User: Which surface of the bacterial CRISPR-associated endoribonuclease Cas2 does this 72-residue minibinder cover?

Target: MLYIVSYDIPDTPRRTRLSELLKDFGRRVHYSVFECLLADGELDEMLGRIADVVDGGEDSVRVYGVCASCERRLVIIGRGDRTVDEKHYIL

Starting binder: RRHFSEEEIERLARRKLEEEYRGTELAAFGLENIDMLVAELAGMLEAGLPVDSDEMLLDIFFSILRYHPAQA

Structure prediction before any mutation:
């Protein structure tokens, strides 16, 4: 399934660490934006690794699921984070 | 950050598909399904995806188009 990952990380070392980890899941398509083709279970792994890097007070990462037949999915990590059941939350 | 209407997204995407990708299978799928693809990107923008230029918008549009699960 395709995910678009957009991030806003002011600290350059953390931003570099995030972009490097995202290369394990996909590729950059624009400044601060990755495309990630994820298999089952890989989303949870990717989200966990993102959470390990980001600073909750300064950073934000938004993960958008692209699916023709399922609910539109948004996960926010860091600033603006909302704890939601992703299957019941549509933006 | 710029505001893009669905109409503006469609106009930009259609122009690029017709001018730069004429005759390709990617353009055929993109043009046949442009309303769906535009709606998907517009939904991301409404959910806060920060896009600040036509180039960035189109880069993301073509990522969605290239790997869309509905593509046969």
């Amino acid at each position: 399934m395709l995910y678009i990952v957009s991030y806003d990380i002011p600290d350059t070392p953390r931003r570099t660490r995030l972009s490097e980890l995202l290369k394990d899941f996909g590729r950059r398509v624009h400044y601060s934006v990755f495309e990630c083709l994820l298999a089952d279970g890989e989303l949870d792994e990717m989200l966990g690794r993102i959470a390990d890097v980001v600073d909750g007070g300064e950073d934000s990462v938004r993960v958008y699921g692209v699916c023709a037949s399922c609910e539109r999915r948004l996960v926010i990590i860091g600033r603006g984070d909302r704890t939601v059941d992703e299957k019941h939350y549509i933006l | 950050r710029r505001h893009f209407s669905e109409e503006e997204i469609e106009r930009l995407a259609r122009r690029k598909l017709e001018e730069e990708y004429r005759g390709t299978e990617l353009a055929a799928f993109g043009l046949e399904n442009i309303d769906m693809l535009v709606a998907e990107l517009a939904g991301m923008l409404e959910a806060g995806l920060p896009v600040d230029s036509d180039e960035m918008l189109l880069d993301i549009f073509f990522s969605i188009l290239r790997y869309h699960p509905a593509q046969a």

Model: Mostly a face of beta strands. The binder's second and third helices, and the loop between them, lie across target L2, I4, V33, L37, Y64 and V66, with polar contacts to target H30, E35, R62 and R72. All structures and binding effects here are computed, not measured.

User: What does M44F+E55F+D59S do to the binder?

Model: Predicted binding is sharply reduced. Binder M44 rests against target I4 and Y64, while binder E55 touches target H30 and D59 hydrogen-bonds to it. The mutant has no reliable placement, so its contacts are unknown. Rigid rings may fit poorly, and serine may be too short to reach the histidine.

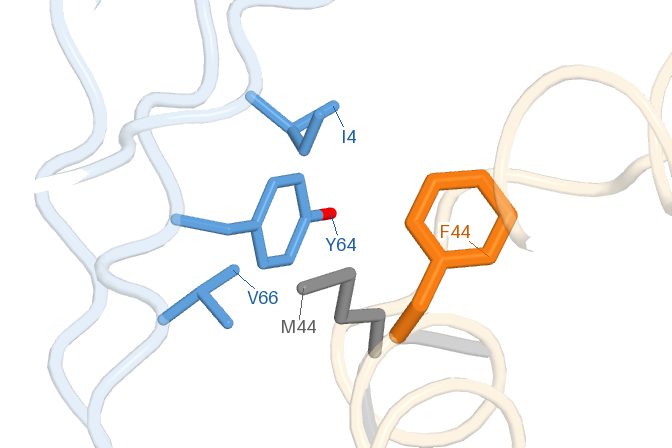
Binder M44F near target I4, Y64 and V66, overlaid on the earlier pose, with the old side chain gray, the new one orange and target residues blue. Only one of the repeated predictions is pictured each time, with dashes for its possible hydrogen bonds; the discussion ignores those that don't recur across predictions.

User: And P50A+M56E+Q71A?

Model: It comes out far behind in the prediction, with no dependable pose. Binder P50 only grazes target S6 and binder Q71 has no lasting contact, but M56 lies against target H30. Putting a charge in place of that greasy side chain could be costly, as could loosening the loop by removing proline.

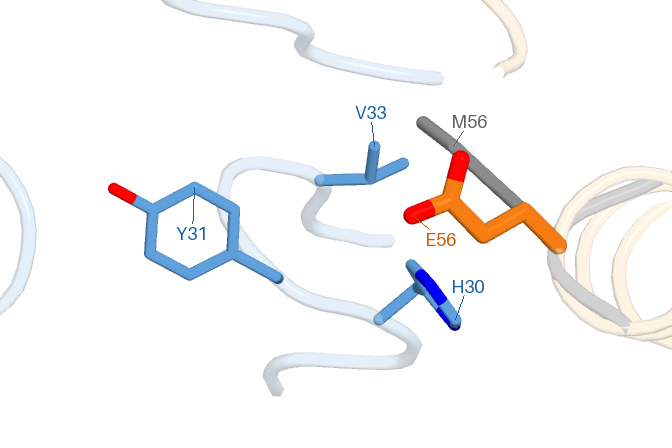
Binder M56E overlaid on the earlier pose, near target H30, Y31 and V33.

User: How does M44S+L49F+D59E fare?

Model: It is a large predicted loss, and its position is uncertain. Binder M44 and L49 both cover target Y64, with L49 adding a backbone hydrogen bond. Serine offers much less nonpolar surface, phenylalanine changes the shape, and glutamate lengthens the acid that meets target H30.

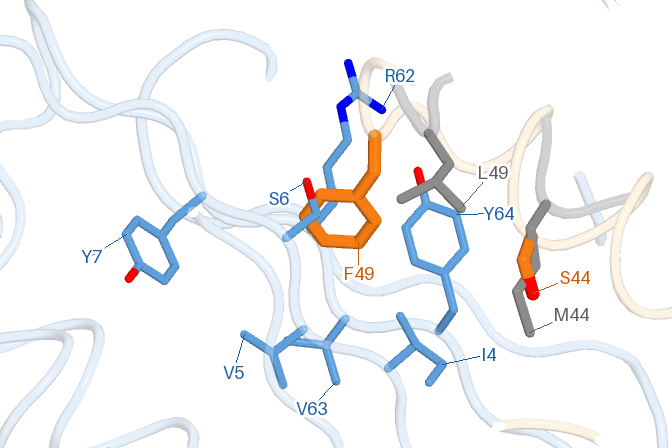
Binder L49F and M44S overlaid on the earlier pose, near target I4, S6 and Y64.

User: What about L49W+S63I+Y67N?

Model: Predicted affinity falls steeply, and no convincing complex forms. Isoleucine cannot make binder S63's hydrogen bond to target E35, and asparagine is unlikely to span target L2, E35 and L37 as binder Y67 does. Tryptophan may also crowd target Y64.

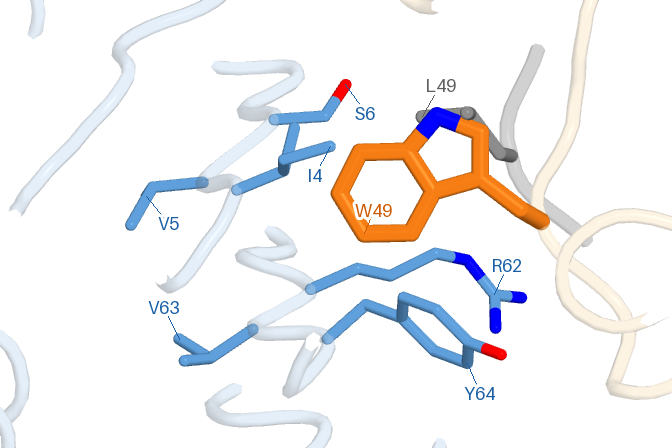
Binder L49W near target I4, R62 and Y64.

User: What happens with A47D+M56A+S63I?

Model: The combination is computed to be strongly unfavorable. Binder A47 touches target Y64 and has a backbone hydrogen bond to target R62. It gains a charge, while the side chain against target H30 shrinks and the hydroxyl facing target E35 disappears. Without a trustworthy pose, no single swap can be blamed.

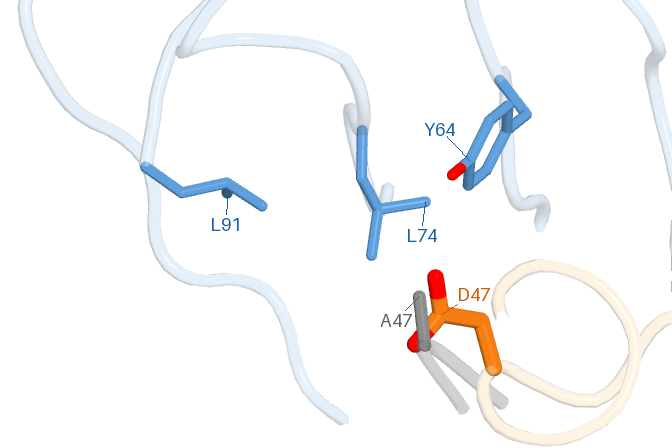
Binder A47D near target Y64, L74 and L91.

User: And D35E+E40A+S63V?

Model: This mutant comes out behind in the prediction. Binder V63 trades serine's hydrogen bond to target E35 for contact with target L2, I4, V29 and E35. However, binder A47 loses its bond to target R62, and binder I60 leaves target V33. Binder position 35 stays out of steady contact, and A40 brushes target R72 but no longer V66 or C67. Added contact in one spot may disturb the fit elsewhere.

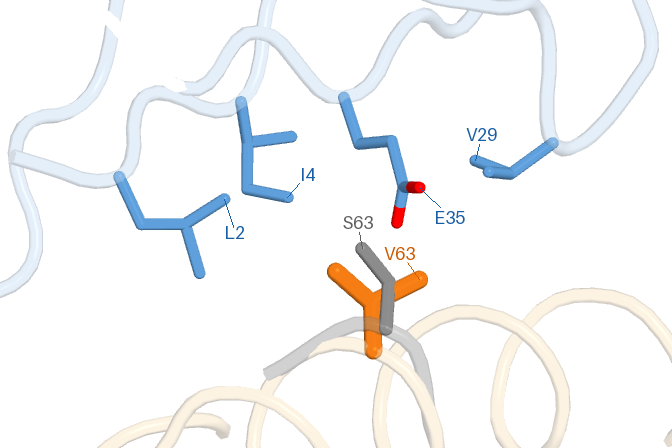
Binder S63V among target L2, I4, V29 and E35.

User: What does E40Q+S63V+Y67E give?

Model: A large predicted loss, with no settled pose. Binder E40 only skims the target, whereas Y67 covers target L2, E35 and L37. Glutamate there would put a negative charge beside leucines and another acid, plausibly compounding the missing serine hydrogen bond.

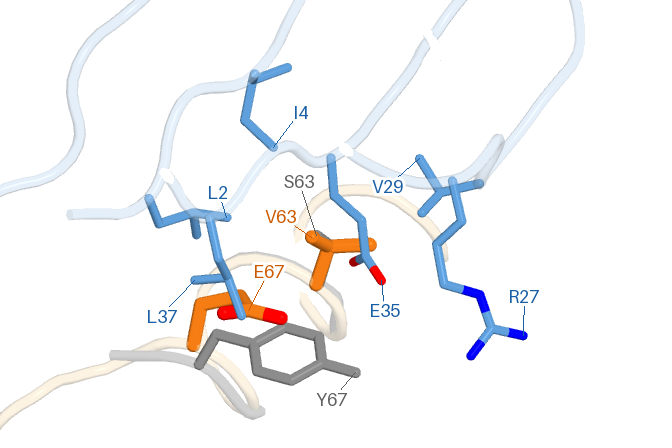
Binder Y67E and S63V overlaid on the earlier pose, near target L2, E35 and L37.

User: How about L49F+I60L+Y67A?

Model: Predicted binding is greatly reduced, and the placement is unresolved. Alanine probably leaves target L2 and L37 uncovered. The other swaps stay hydrophobic but reshape the side chains meeting target Y64 and V33.

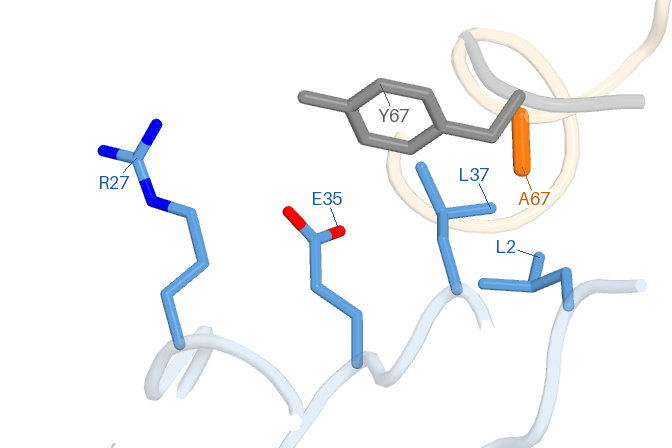
Binder Y67A overlaid on the earlier pose, near target L2, E35 and L37.

User: And E40K+L49F+S63D?

Model: Predicted affinity falls a long way, leaving no reliable pose. Aspartate replaces a hydrogen-bond donor to target E35 with a like charge. Lysine may similarly repel target R72, which binder E40 brushes, and phenylalanine again alters the fit at target Y64.

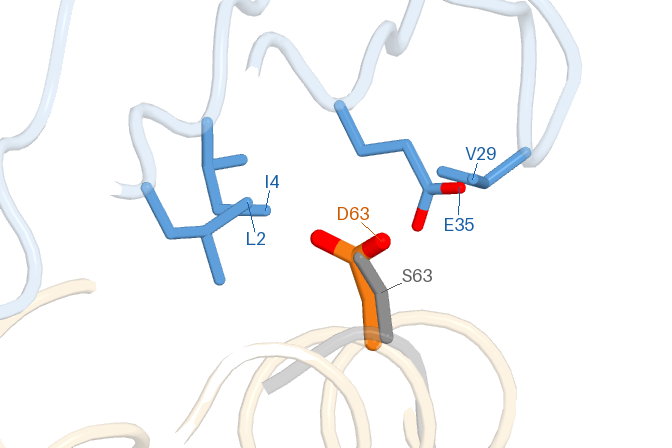
Binder S63D overlaid on the earlier pose, near target I4, V29 and E35.

User: What is the outcome for M56Q+I60M+S63L?

Model: It lands far behind in the prediction and cannot be placed with confidence. These swaps run along one face of the binder's third helix, which meets target H30, V33 and E35. Leucine may be too bulky for serine's spot, while methionine lacks isoleucine's compact branching.

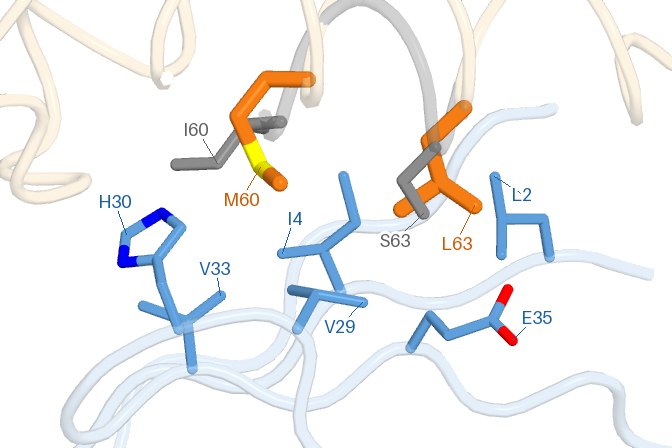
Binder S63L and I60M near target V29, V33 and E35.

User: What about E55K+D59E+I60V?

Model: The set is computed to be very unfavorable, with no clear docking position. The binder's acids beside target H30 are reversed in charge or lengthened, and the side chain against target V33 is shortened. Hydrogen bonds depend on geometry, so keeping the charge at position 59 may not suffice.

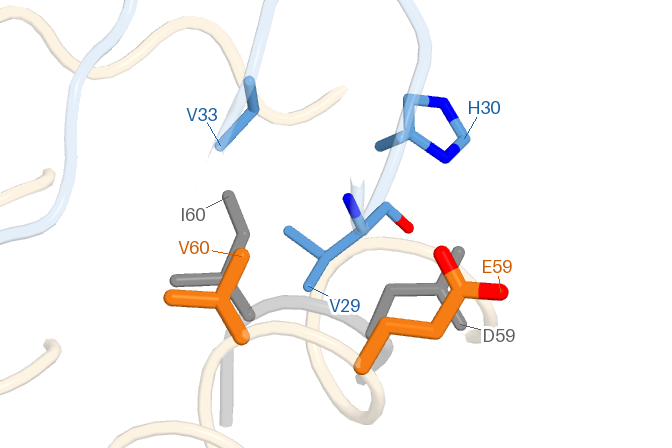
Binder D59E and I60V near target V29, H30 and V33.

User: And A47L+P50R+R66T?

Model: Predicted binding is heavily reduced, and the pose is uncertain. Binder P50 and R66 only lightly touch target S6 and E35, respectively. Leucine might crowd alanine's place beside target Y64, and threonine suits a helix less well than arginine.

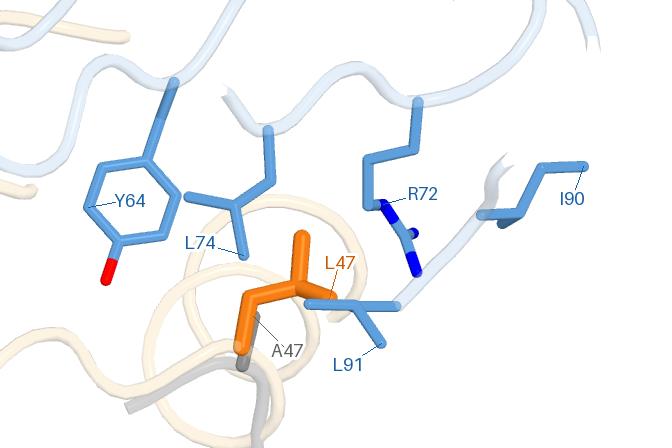
Binder A47L overlaid on the earlier pose, near target Y64, R72 and L74.

User: How does A47Y+I60R+S63H do?

Model: It brings a large predicted loss, without a credible pose. Rings replace small side chains beside target Y64 and E35, and a long, charged arginine replaces the isoleucine against target V33. Crowding and buried charge are both possible causes.

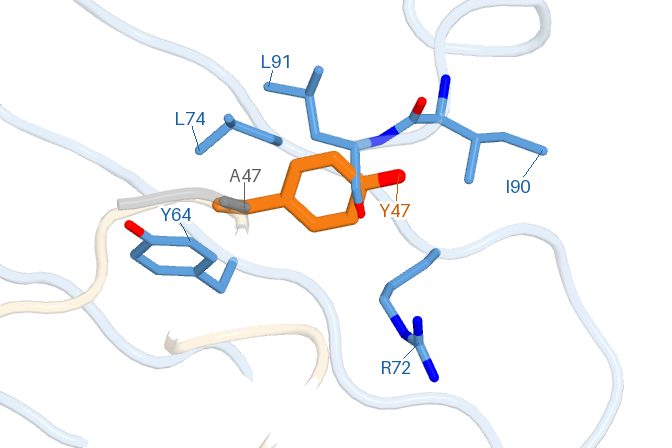
Binder A47Y overlaid on the earlier pose, near target Y64, R72 and L74.

User: What about D59G+R66T+Y67G?

Model: Predicted affinity falls drastically, and the model finds no firm placement. The side chains that bond to target H30 and cover target L2 and L37 are removed. Glycine also tends to destabilize helices, so the binder's fold may suffer.

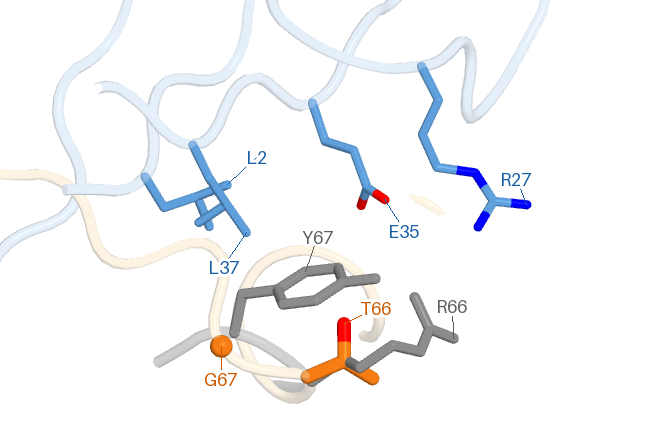
Binder Y67G and R66T overlaid on the earlier pose, near target L2, E35 and L37.

User: And M44V+S63G+I64V?

Model: The mutant comes out well behind in the prediction, its pose unresolved. Every swap shortens a side chain: binder M44 against target I4 and Y64, binder S63 against target E35, and binder I64 against target V66. Together they could leave gaps in the interface.

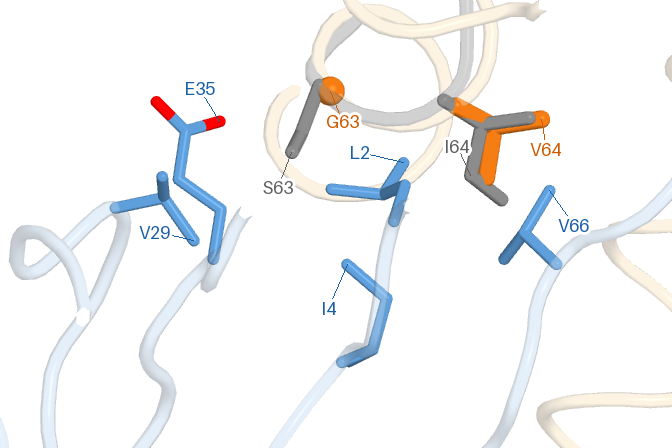
Binder S63G and I64V overlaid on the earlier pose, near target I4, E35 and V66.

User: What does E46R+A47D+S63A do?

Model: Predicted binding is improved, making this the best design so far, and all three swaps carry forward. Binder D47 keeps the backbone bond to target R62, forms a salt bridge with target R72, and touches target L74 instead of Y64. Binder A63 gives up the hydrogen bond but sits against target V29 and E35, while binder R46 has no steady contact. Binder I64 shifts from target V66 to I4, binder P69 reaches target V66, and binder H68 leaves target A68.

The charge pairing and the small, helix-friendly alanine may help, though neither is isolated. A47D also appears in an earlier losing mutant, so its companions matter.

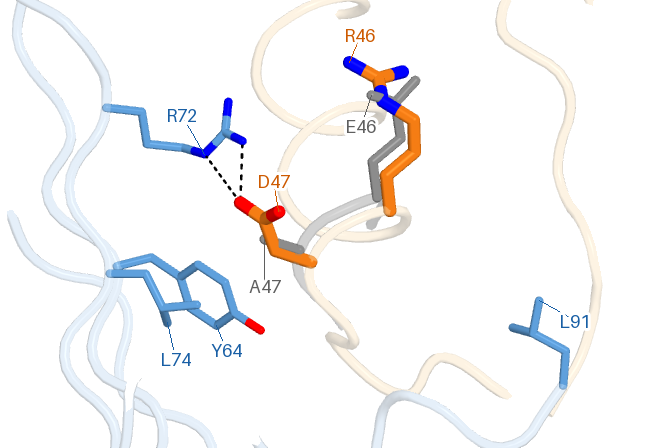
Binder A47D and E46R near target Y64, R72 and L74.

User: On that design, what about M44Y+G48P+A70I?

Model: It is a large predicted loss against the best design so far, with no dependable pose. Tyrosine may not fit where methionine meets target I4 and Y64. Binder G48 and A70 only graze the target, but proline could distort the loop that bonds to target Y64.

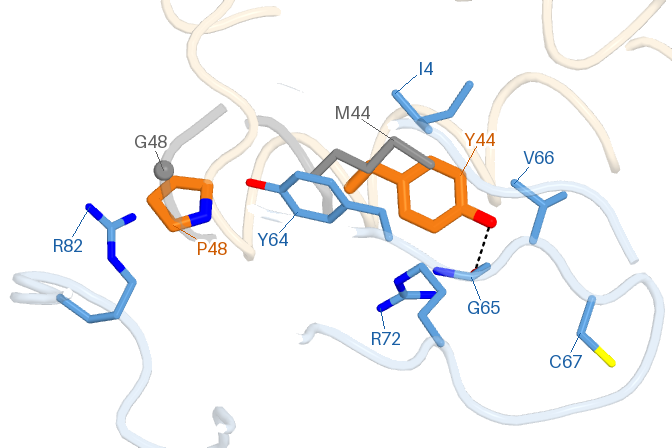
Binder M44Y and G48P near target I4, Y64 and V66.

User: And E6R+E32R+P69A?

Model: Predicted affinity rises greatly, so these swaps are kept in the best design so far. Neither binder position 6 nor 32 has steady target contact before or after, and A69 loses proline's contacts with target V66 and C67. Binder I64 returns from target I4 to V66, and binder Y67 gains target M1 and V66. Binder D47 leaves target L74, and binder A63 leaves target V29.

These contacts do not readily explain so large a gain. A more positive binder, or a more regular helix without proline, might contribute.

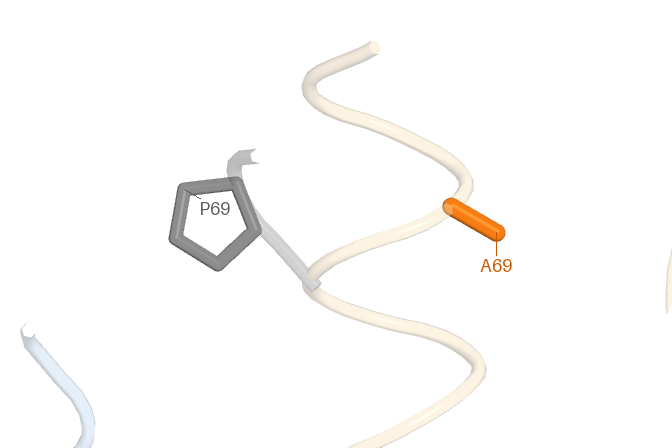
Binder P69A, with the old binder overlaid on the new pose and no target residue close enough to draw.

User: How does L49F+A63N+I64V compare with that?

Model: It comes out far behind in the prediction and lacks a reliable pose. The swaps reshape the contact with target Y64, enlarge the side chain facing target E35, and shorten the one against target V66. Every mutant containing L49F loses, but always alongside other swaps.

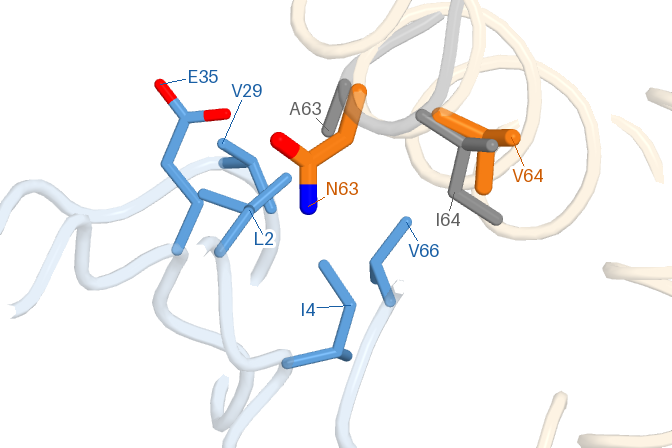
Binder A63N and I64V overlaid on the earlier pose, near target I4, E35 and V66.

User: Which design is best overall?

Model: The one carrying E6R+E32R+E46R+A47D+S63A+P69A, with a confidently modelled interface and a large predicted gain over the start.

Final binder: RRHFSREEIERLARRKLEEEYRGTELAAFGLRNIDMLVAELAGMLRDGLPVDSDEMLLDIFFAILRYHAAQA

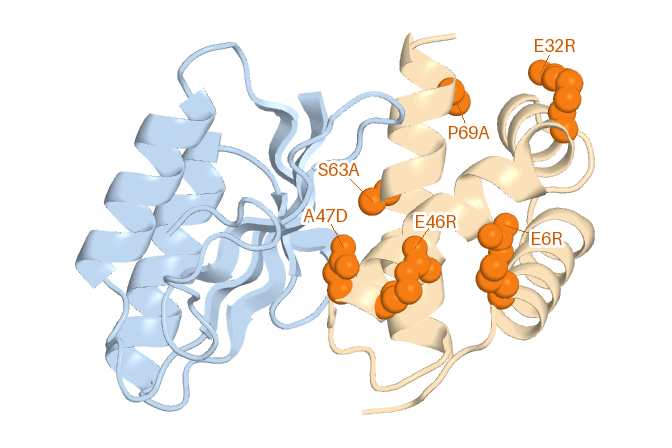
The final complex, with the target pale blue, the binder pale orange and side chains that differ from the start as orange spheres.

User: So what does this target want from a binder?

Model: The predictions favor a closely fitted hydrophobic center: binder M44 against target I4 and Y64, binder L49 against target Y64, and binder isoleucines 60 and 64 against target V33 and V66. Binder Y67 supplies a broad ring across target M1, L2, L37 and V66, and binder M56 rests against target H30.

Polar contacts surround this center. Binder D59 hydrogen-bonds to target H30, with binder E55 alongside, and binder E40 bonds to the backbone of target C67. Binder D47 and L49 make backbone hydrogen bonds to target Y64, and D47 also to target R62, although the salt bridge to target R72 is not seen in the final model. Binder R66 pairs with target E35 despite the nearby like charge of target R27.

The predictions also favor alanine at binder positions 63 and 69, with arginines at 6, 32 and 46, away from the interface. They disfavor rings at 44 and 49, bulk or negative charge at 63, and loss of the ring at 67. Because the swaps come in groups, each of these preferences is an inference.